Designing a nanobody against an Acinetobacter DUF1311 protein

The starting design is a nanobody (VHH) modelled against a helical face of a DUF1311 domain-containing protein from Acinetobacter. Every structure and binding outcome here comes from computation, and none has been measured. Residues are numbered sequentially along each chain, without an antibody numbering scheme.

Target: MRQKVIYSATLLVSSLLMSNTHAASFSCKAAKLKAEQKICYTLVLNDADVRLATTYQIVLHALPMGGRDAEKDQQFKWLKQRNACGSNTQCIQRAYQQRQQQLDLLLQERVLSHGPF

Starting nanobody: QVQLQESGGGLVQAGGSLRLSCAASRSLDGMVFLNWYRQPPGMQRELVATIIFEDLLLYADSVKGRFTISRDRARNTVYLQMNSLKPEDTGVYYCNAKSFNMRSGTFTGYWGQGTQVTVSS

The nanobody's CDR2 loop lies against target R51 to T55 and D104 to L112. CDR3 covers target A53 to H61 and reaches the terminal F117, with CDR1 and framework Y37 adding contacts. All mutations are in the nanobody, and each variant is compared with the working design, the best so far.

Is predicted binding better after M102->I and G105->D, or not? M102 rests on target A53, T54 and Q57, and the backbone of G105 hydrogen-bonds to target H61. Better, yes, and both mutations are kept. I102 leaves T54 but makes a backbone hydrogen bond to Q57, D105 hydrogen-bonds to Q57 and H61, and nanobody F107 gains H61. This polar network probably steadies CDR3, though neither mutation can be credited alone.

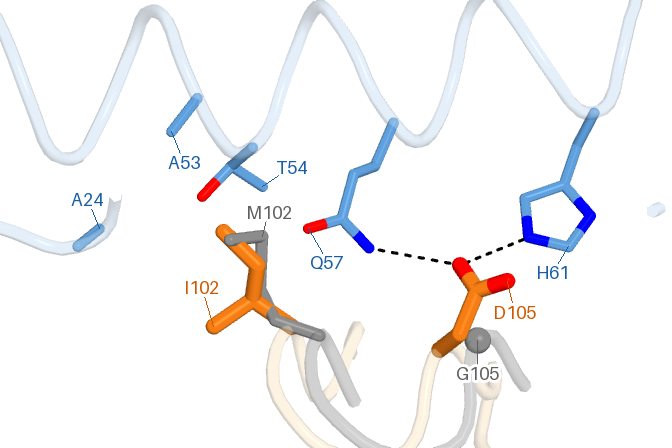
M102->I and G105->D near target A53, T54, Q57 and H61, with old side chains gray, new ones orange and target residues blue. The close-ups each come from a single predicted structure, whose polar contacts are dashed; the discussion ignores those that don't recur across predictions.

What is the computed outcome of I52->F with G109->S? I52 touches target L107, while G109 has no lasting contact. Improved binding, and this becomes the working design. F52 spans target T55 and L107, and S109 stays clear. The larger ring plausibly fills the space between the helices, although nanobody F53 loses T55 and K98 loses its hydrogen bond to target F117.

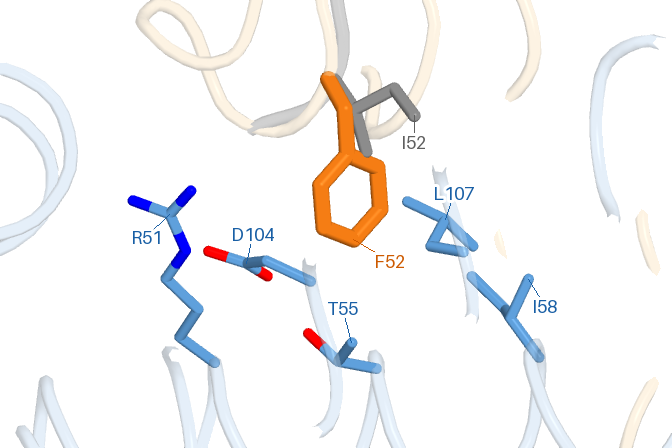
I52->F near target T55, I58 and L107, with the old binder laid onto the new pose.

Would adopting I102->P and F107->L improve our hit? I102 holds target A53 and Q57, and F107 lies against target I58, H61 and F117. No, a large predicted setback. P102 only grazes Q57, the leucine retains just F117, and nanobody D105 loses its bond to Q57. Proline's rigid backbone may distort the loop.

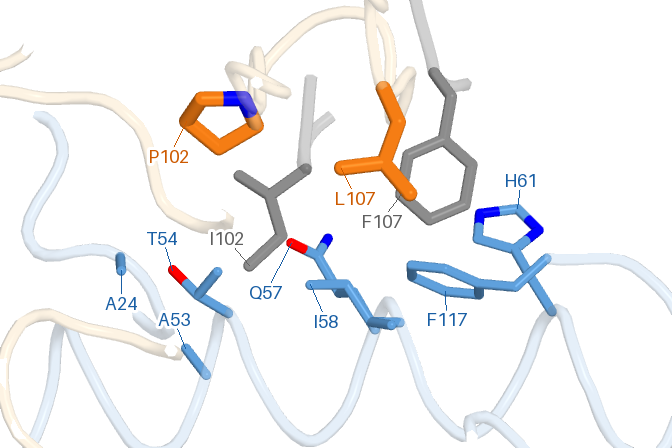
I102->P and F107->L beside target A53, Q57, I58, H61 and F117.

Is F53->I with D55->Q beneficial, detrimental or neutral? F53 packs against target R51 and T54, and D55 forms a salt bridge with R51. Detrimental, by prediction. I53 reaches only R51, and Q55 offers it a neutral hydrogen bond. Losing the ring, the charge pairing or both could explain the decline.

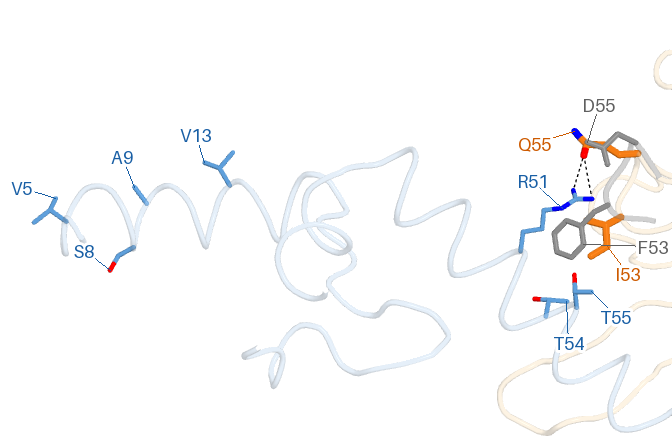
F53->I and D55->Q around target R51, T54 and T55.

Might Y59->F with F107->Y bind more poorly? Y59 only brushes target L112, while F107 contacts target I58, H61 and F117. Yes, poorer binding is expected. F59 remains peripheral, Y107 loses H61, and nanobody F33 loses target V111. The added hydroxyl may fit badly in this largely nonpolar spot.

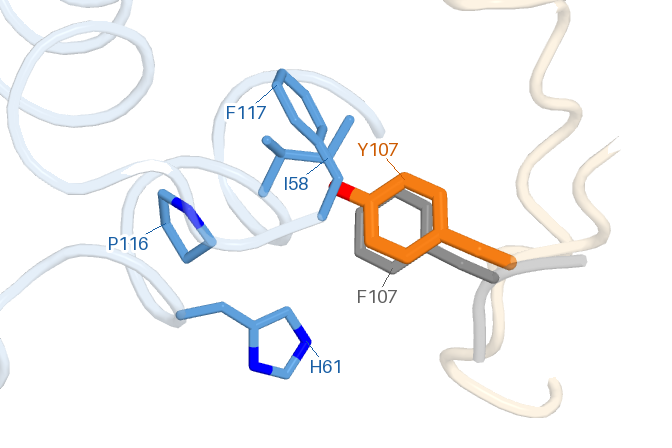
F107->Y among target I58, H61, P116 and F117.

Could F100->L and I102->L cost some grip? F100 covers target T54, Q57 and I58, and I102 sits on target A53 and Q57. Yes, the modelled grip loosens. L100 gives up T54, while L102 keeps the old contacts and adds target A24 and T54. Those additions may not compensate for losing the ring at 100.

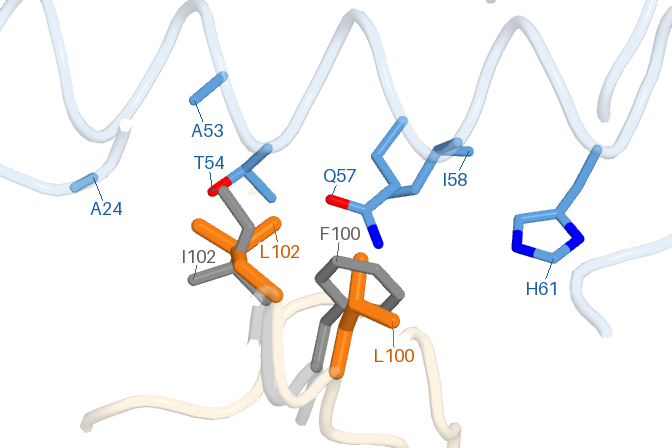
F100->L and I102->L near target A24, A53, T54, Q57 and I58.

Does binding get better with F52->E and Y59->R? F52 bridges target T55 and L107, and Y59 hardly meets target L112. No, it is predicted to be far worse. No reliable pose emerges, so the new contacts are unknown. Burying a charge beside L107 would be costly, which is one possible cause.

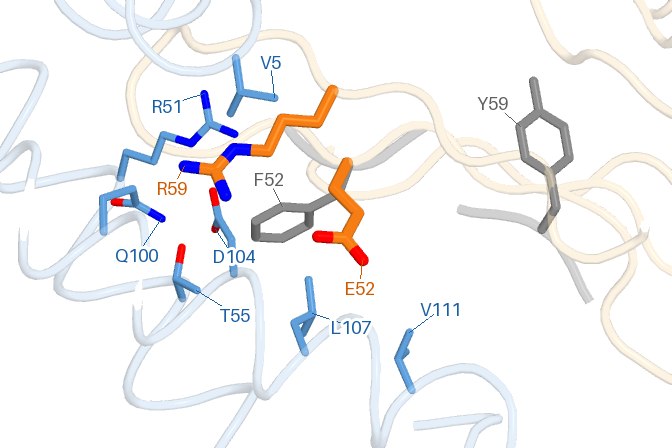
F52->E and Y59->R near target T55, L107 and V111, with the variant laid onto the earlier design's pose.

What outcome follows L56->I and I102->P? L56 leans on target D104, and I102 on target A53 and Q57. Severely impaired binding in the model. I56 adds target Q108, while P102 keeps the backbone bond to Q57 but loses the packing. Proline is common to this setback and an earlier one, suggesting it suits the loop poorly, though I56 may contribute.

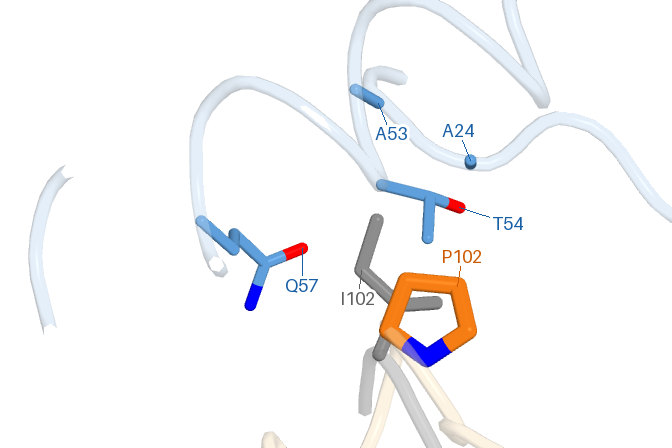
I102->P beside target A53, T54 and Q57.

Would switching to G30->N and D105->R be an improvement? G30 has no stable contact, while D105 hydrogen-bonds to target Q57 and H61. No, a predicted setback. N30 also stays clear. R105 still bonds to Q57 but reaches H61 only through its backbone, and nanobody I102 loses its bond to Q57. The long, positive side chain probably disturbs a network that fits aspartate.

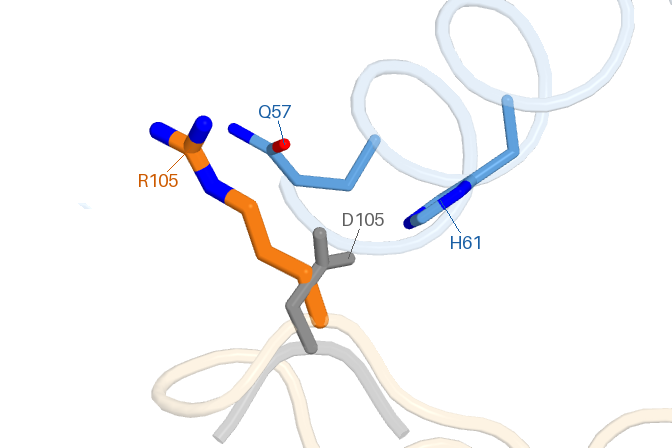
D105->R beside target Q57 and H61.

Which label suits F53->W with F107->L: beneficial, detrimental or neutral? F53 rests on target R51 and T54, and F107 on target I58, H61 and F117. Neutral, as computed, so the working design stays. W53 adds target V50, while the leucine keeps only F117. A gain may offset a loss, or both mutations may simply be tolerated.

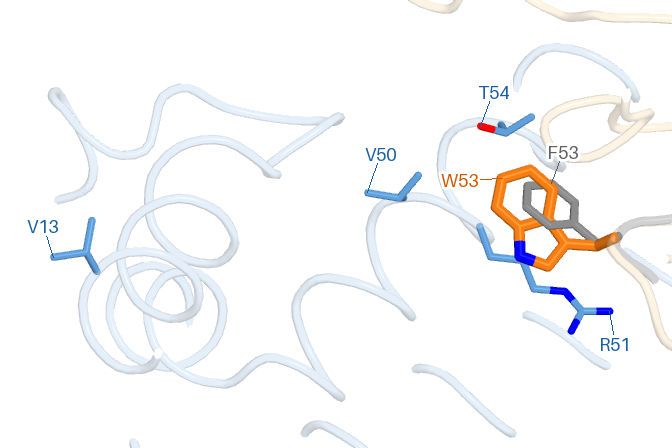
F53->W near target V50, R51 and T54.

Should we expect poorer binding from D55->Q and F100->T? D55 pairs with target R51, and F100 lies across target T54, Q57 and I58. Yes, far poorer binding is expected, and the model cannot place the nanobody with confidence. Removing the salt bridge and a broad ring together probably undermines both CDR2 and CDR3.

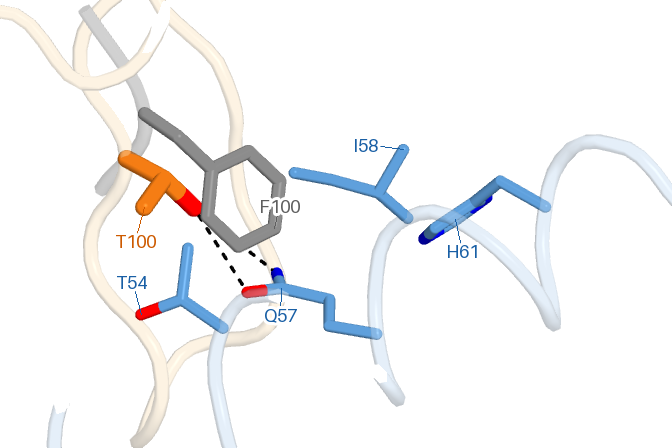
F100->T near target T54, Q57, I58 and H61.

Could L56->I and D105->E weaken the hold? L56 touches target D104, and D105 bonds to target Q57 and H61. Yes, the predicted hold loosens sharply. I56 keeps D104, but E105 merely rests against Q57, and nanobody I102 loses its backbone bond there. Glutamate preserves the charge, so side-chain length may be what matters. However, I56 has now appeared in two large losses and may share the blame.

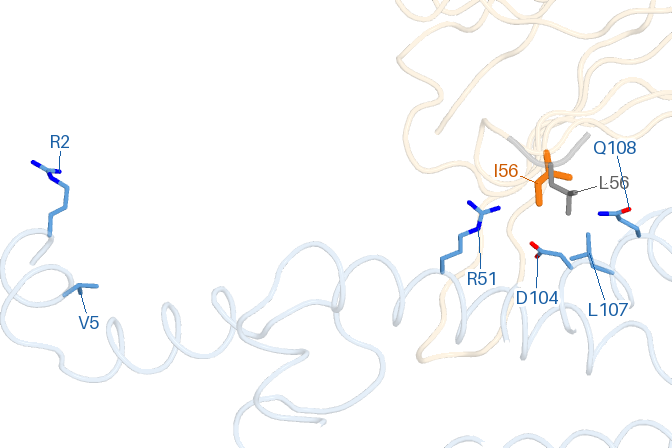
L56->I near target D104, L107 and Q108.

Is binding better after I102->F and F107->W, or not? I102 contacts target A53 and Q57, and F107 contacts target I58, H61 and F117. Not better: it is computed to be much worse, with no dependable pose. Enlarging both side chains may crowd CDR3 off the helix.

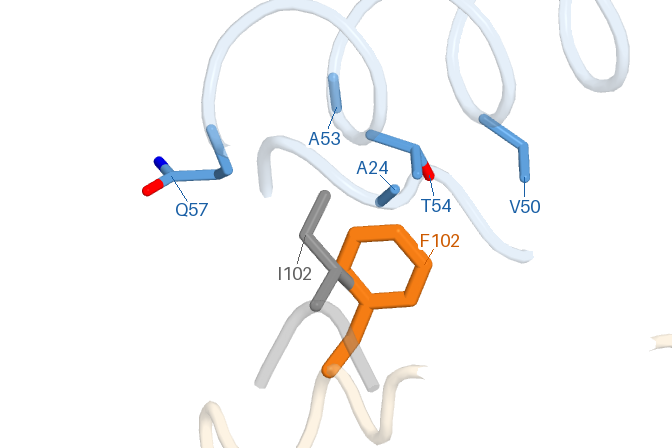
I102->F near target A53, T54 and Q57.

What becomes of binding with L58->I and K98->Q? Nanobody L58 packs against target Q108 and L112, while K98 scarcely reaches target P116. Improved predicted binding, and both mutations are carried forward. The isoleucine adds target V111, and Q98 packs against P116 and hydrogen-bonds to the backbone of target F117. Nanobody Y37 gains target G115 and nanobody W111 gains P116, so the pair seems to seat the target's tail more snugly.

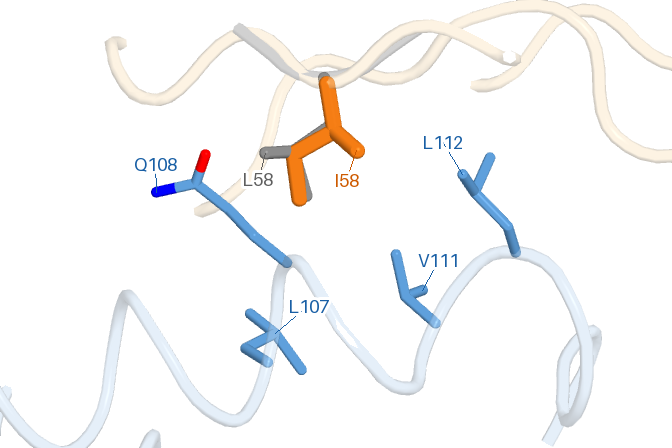
L58->I beside target L107, Q108, V111 and L112.

Would taking Y59->W and R103->T improve our hit? Y59 skims target L112, and R103 has no persistent contact. No, the prediction is a lateral change, and neither is kept. W59 still only skims L112 and T103 stays clear, so both positions probably lie too far out for these changes to matter.

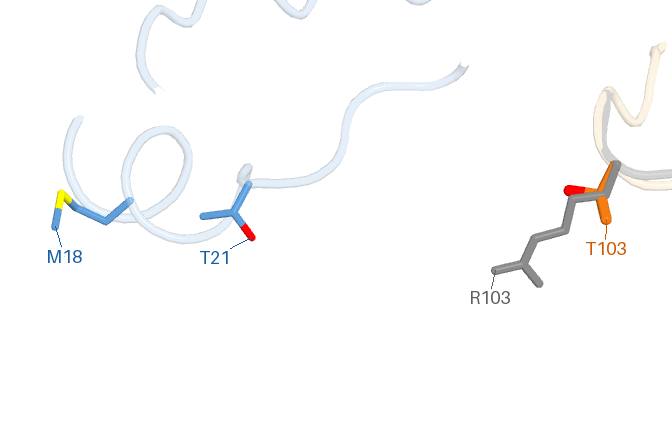
R103->T with target M18 and T21.

Is L56->P with F107->Y beneficial, detrimental or neutral? L56 lies on target D104 and Q108, and F107 on target I58, H61 and F117. Strongly detrimental in the model, which finds no trustworthy pose. Proline may bend CDR2 out of shape, and Y107 has already featured in a loss.

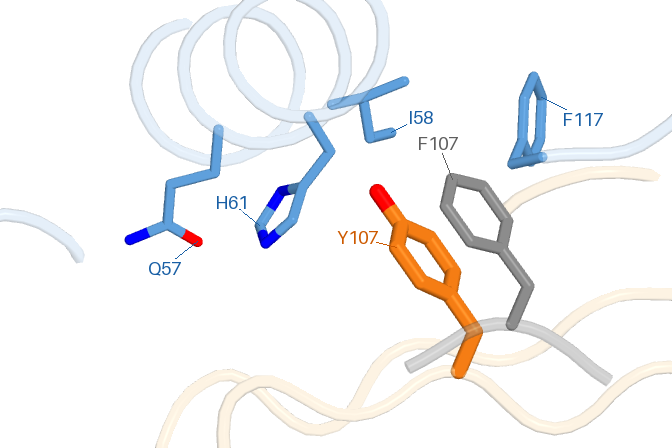
F107->Y near target Q57, I58, H61 and F117.

Might F52->Y with Q98->L bind more poorly? F52 touches target T55, I58 and L107, and Q98 engages target P116 and the F117 backbone. No, predicted binding is similar, and the working design stands. Y52 hydrogen-bonds to T55 but leaves I58, while L98 packs against F117 and gives up the hydrogen bond and P116. The gains and losses may cancel.

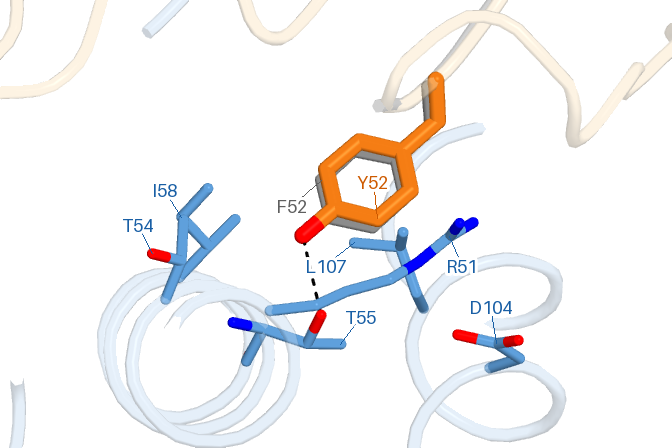
F52->Y near target T55, I58 and L107.

The best design carries I52->F, L58->I, K98->Q, M102->I, G105->D and G109->S. It has a confidently modelled interface and is predicted to bind far better than the start.

Final nanobody: QVQLQESGGGLVQAGGSLRLSCAASRSLDGMVFLNWYRQPPGMQRELVATIFFEDLLIYADSVKGRFTISRDRARNTVYLQMNSLKPEDTGVYYCNAQSFNIRSDTFTSYWGQGTQVTVSS

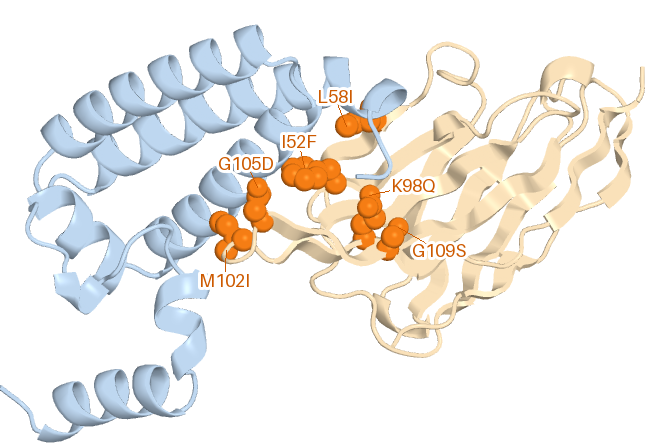
The whole final complex, with the target pale blue, the binder pale orange and side chains that differ from the start as orange spheres.

So what does this target want? The predictions favor a hydrophobic center, with nanobody F33, F52, F100 and F107 surrounding target I58, and nanobody L47 and isoleucine 58 covering target V111 and L112. An aromatic residue at nanobody 53 and leucine at 56 suit the neighboring helix surfaces. At the edges, they favor well-placed polar contacts: nanobody D55 with target R51, the I102 backbone with target Q57, the short D105 with target Q57 and H61, and Q98 with the target's tail.

Because mutations came in pairs, the cautions are inferences. The predictions argue against proline at nanobody 56 or 102, isoleucine at 56, a charge at 52, smaller residues at 100, longer ones at 105, and added bulk at 107 or a ring at 102.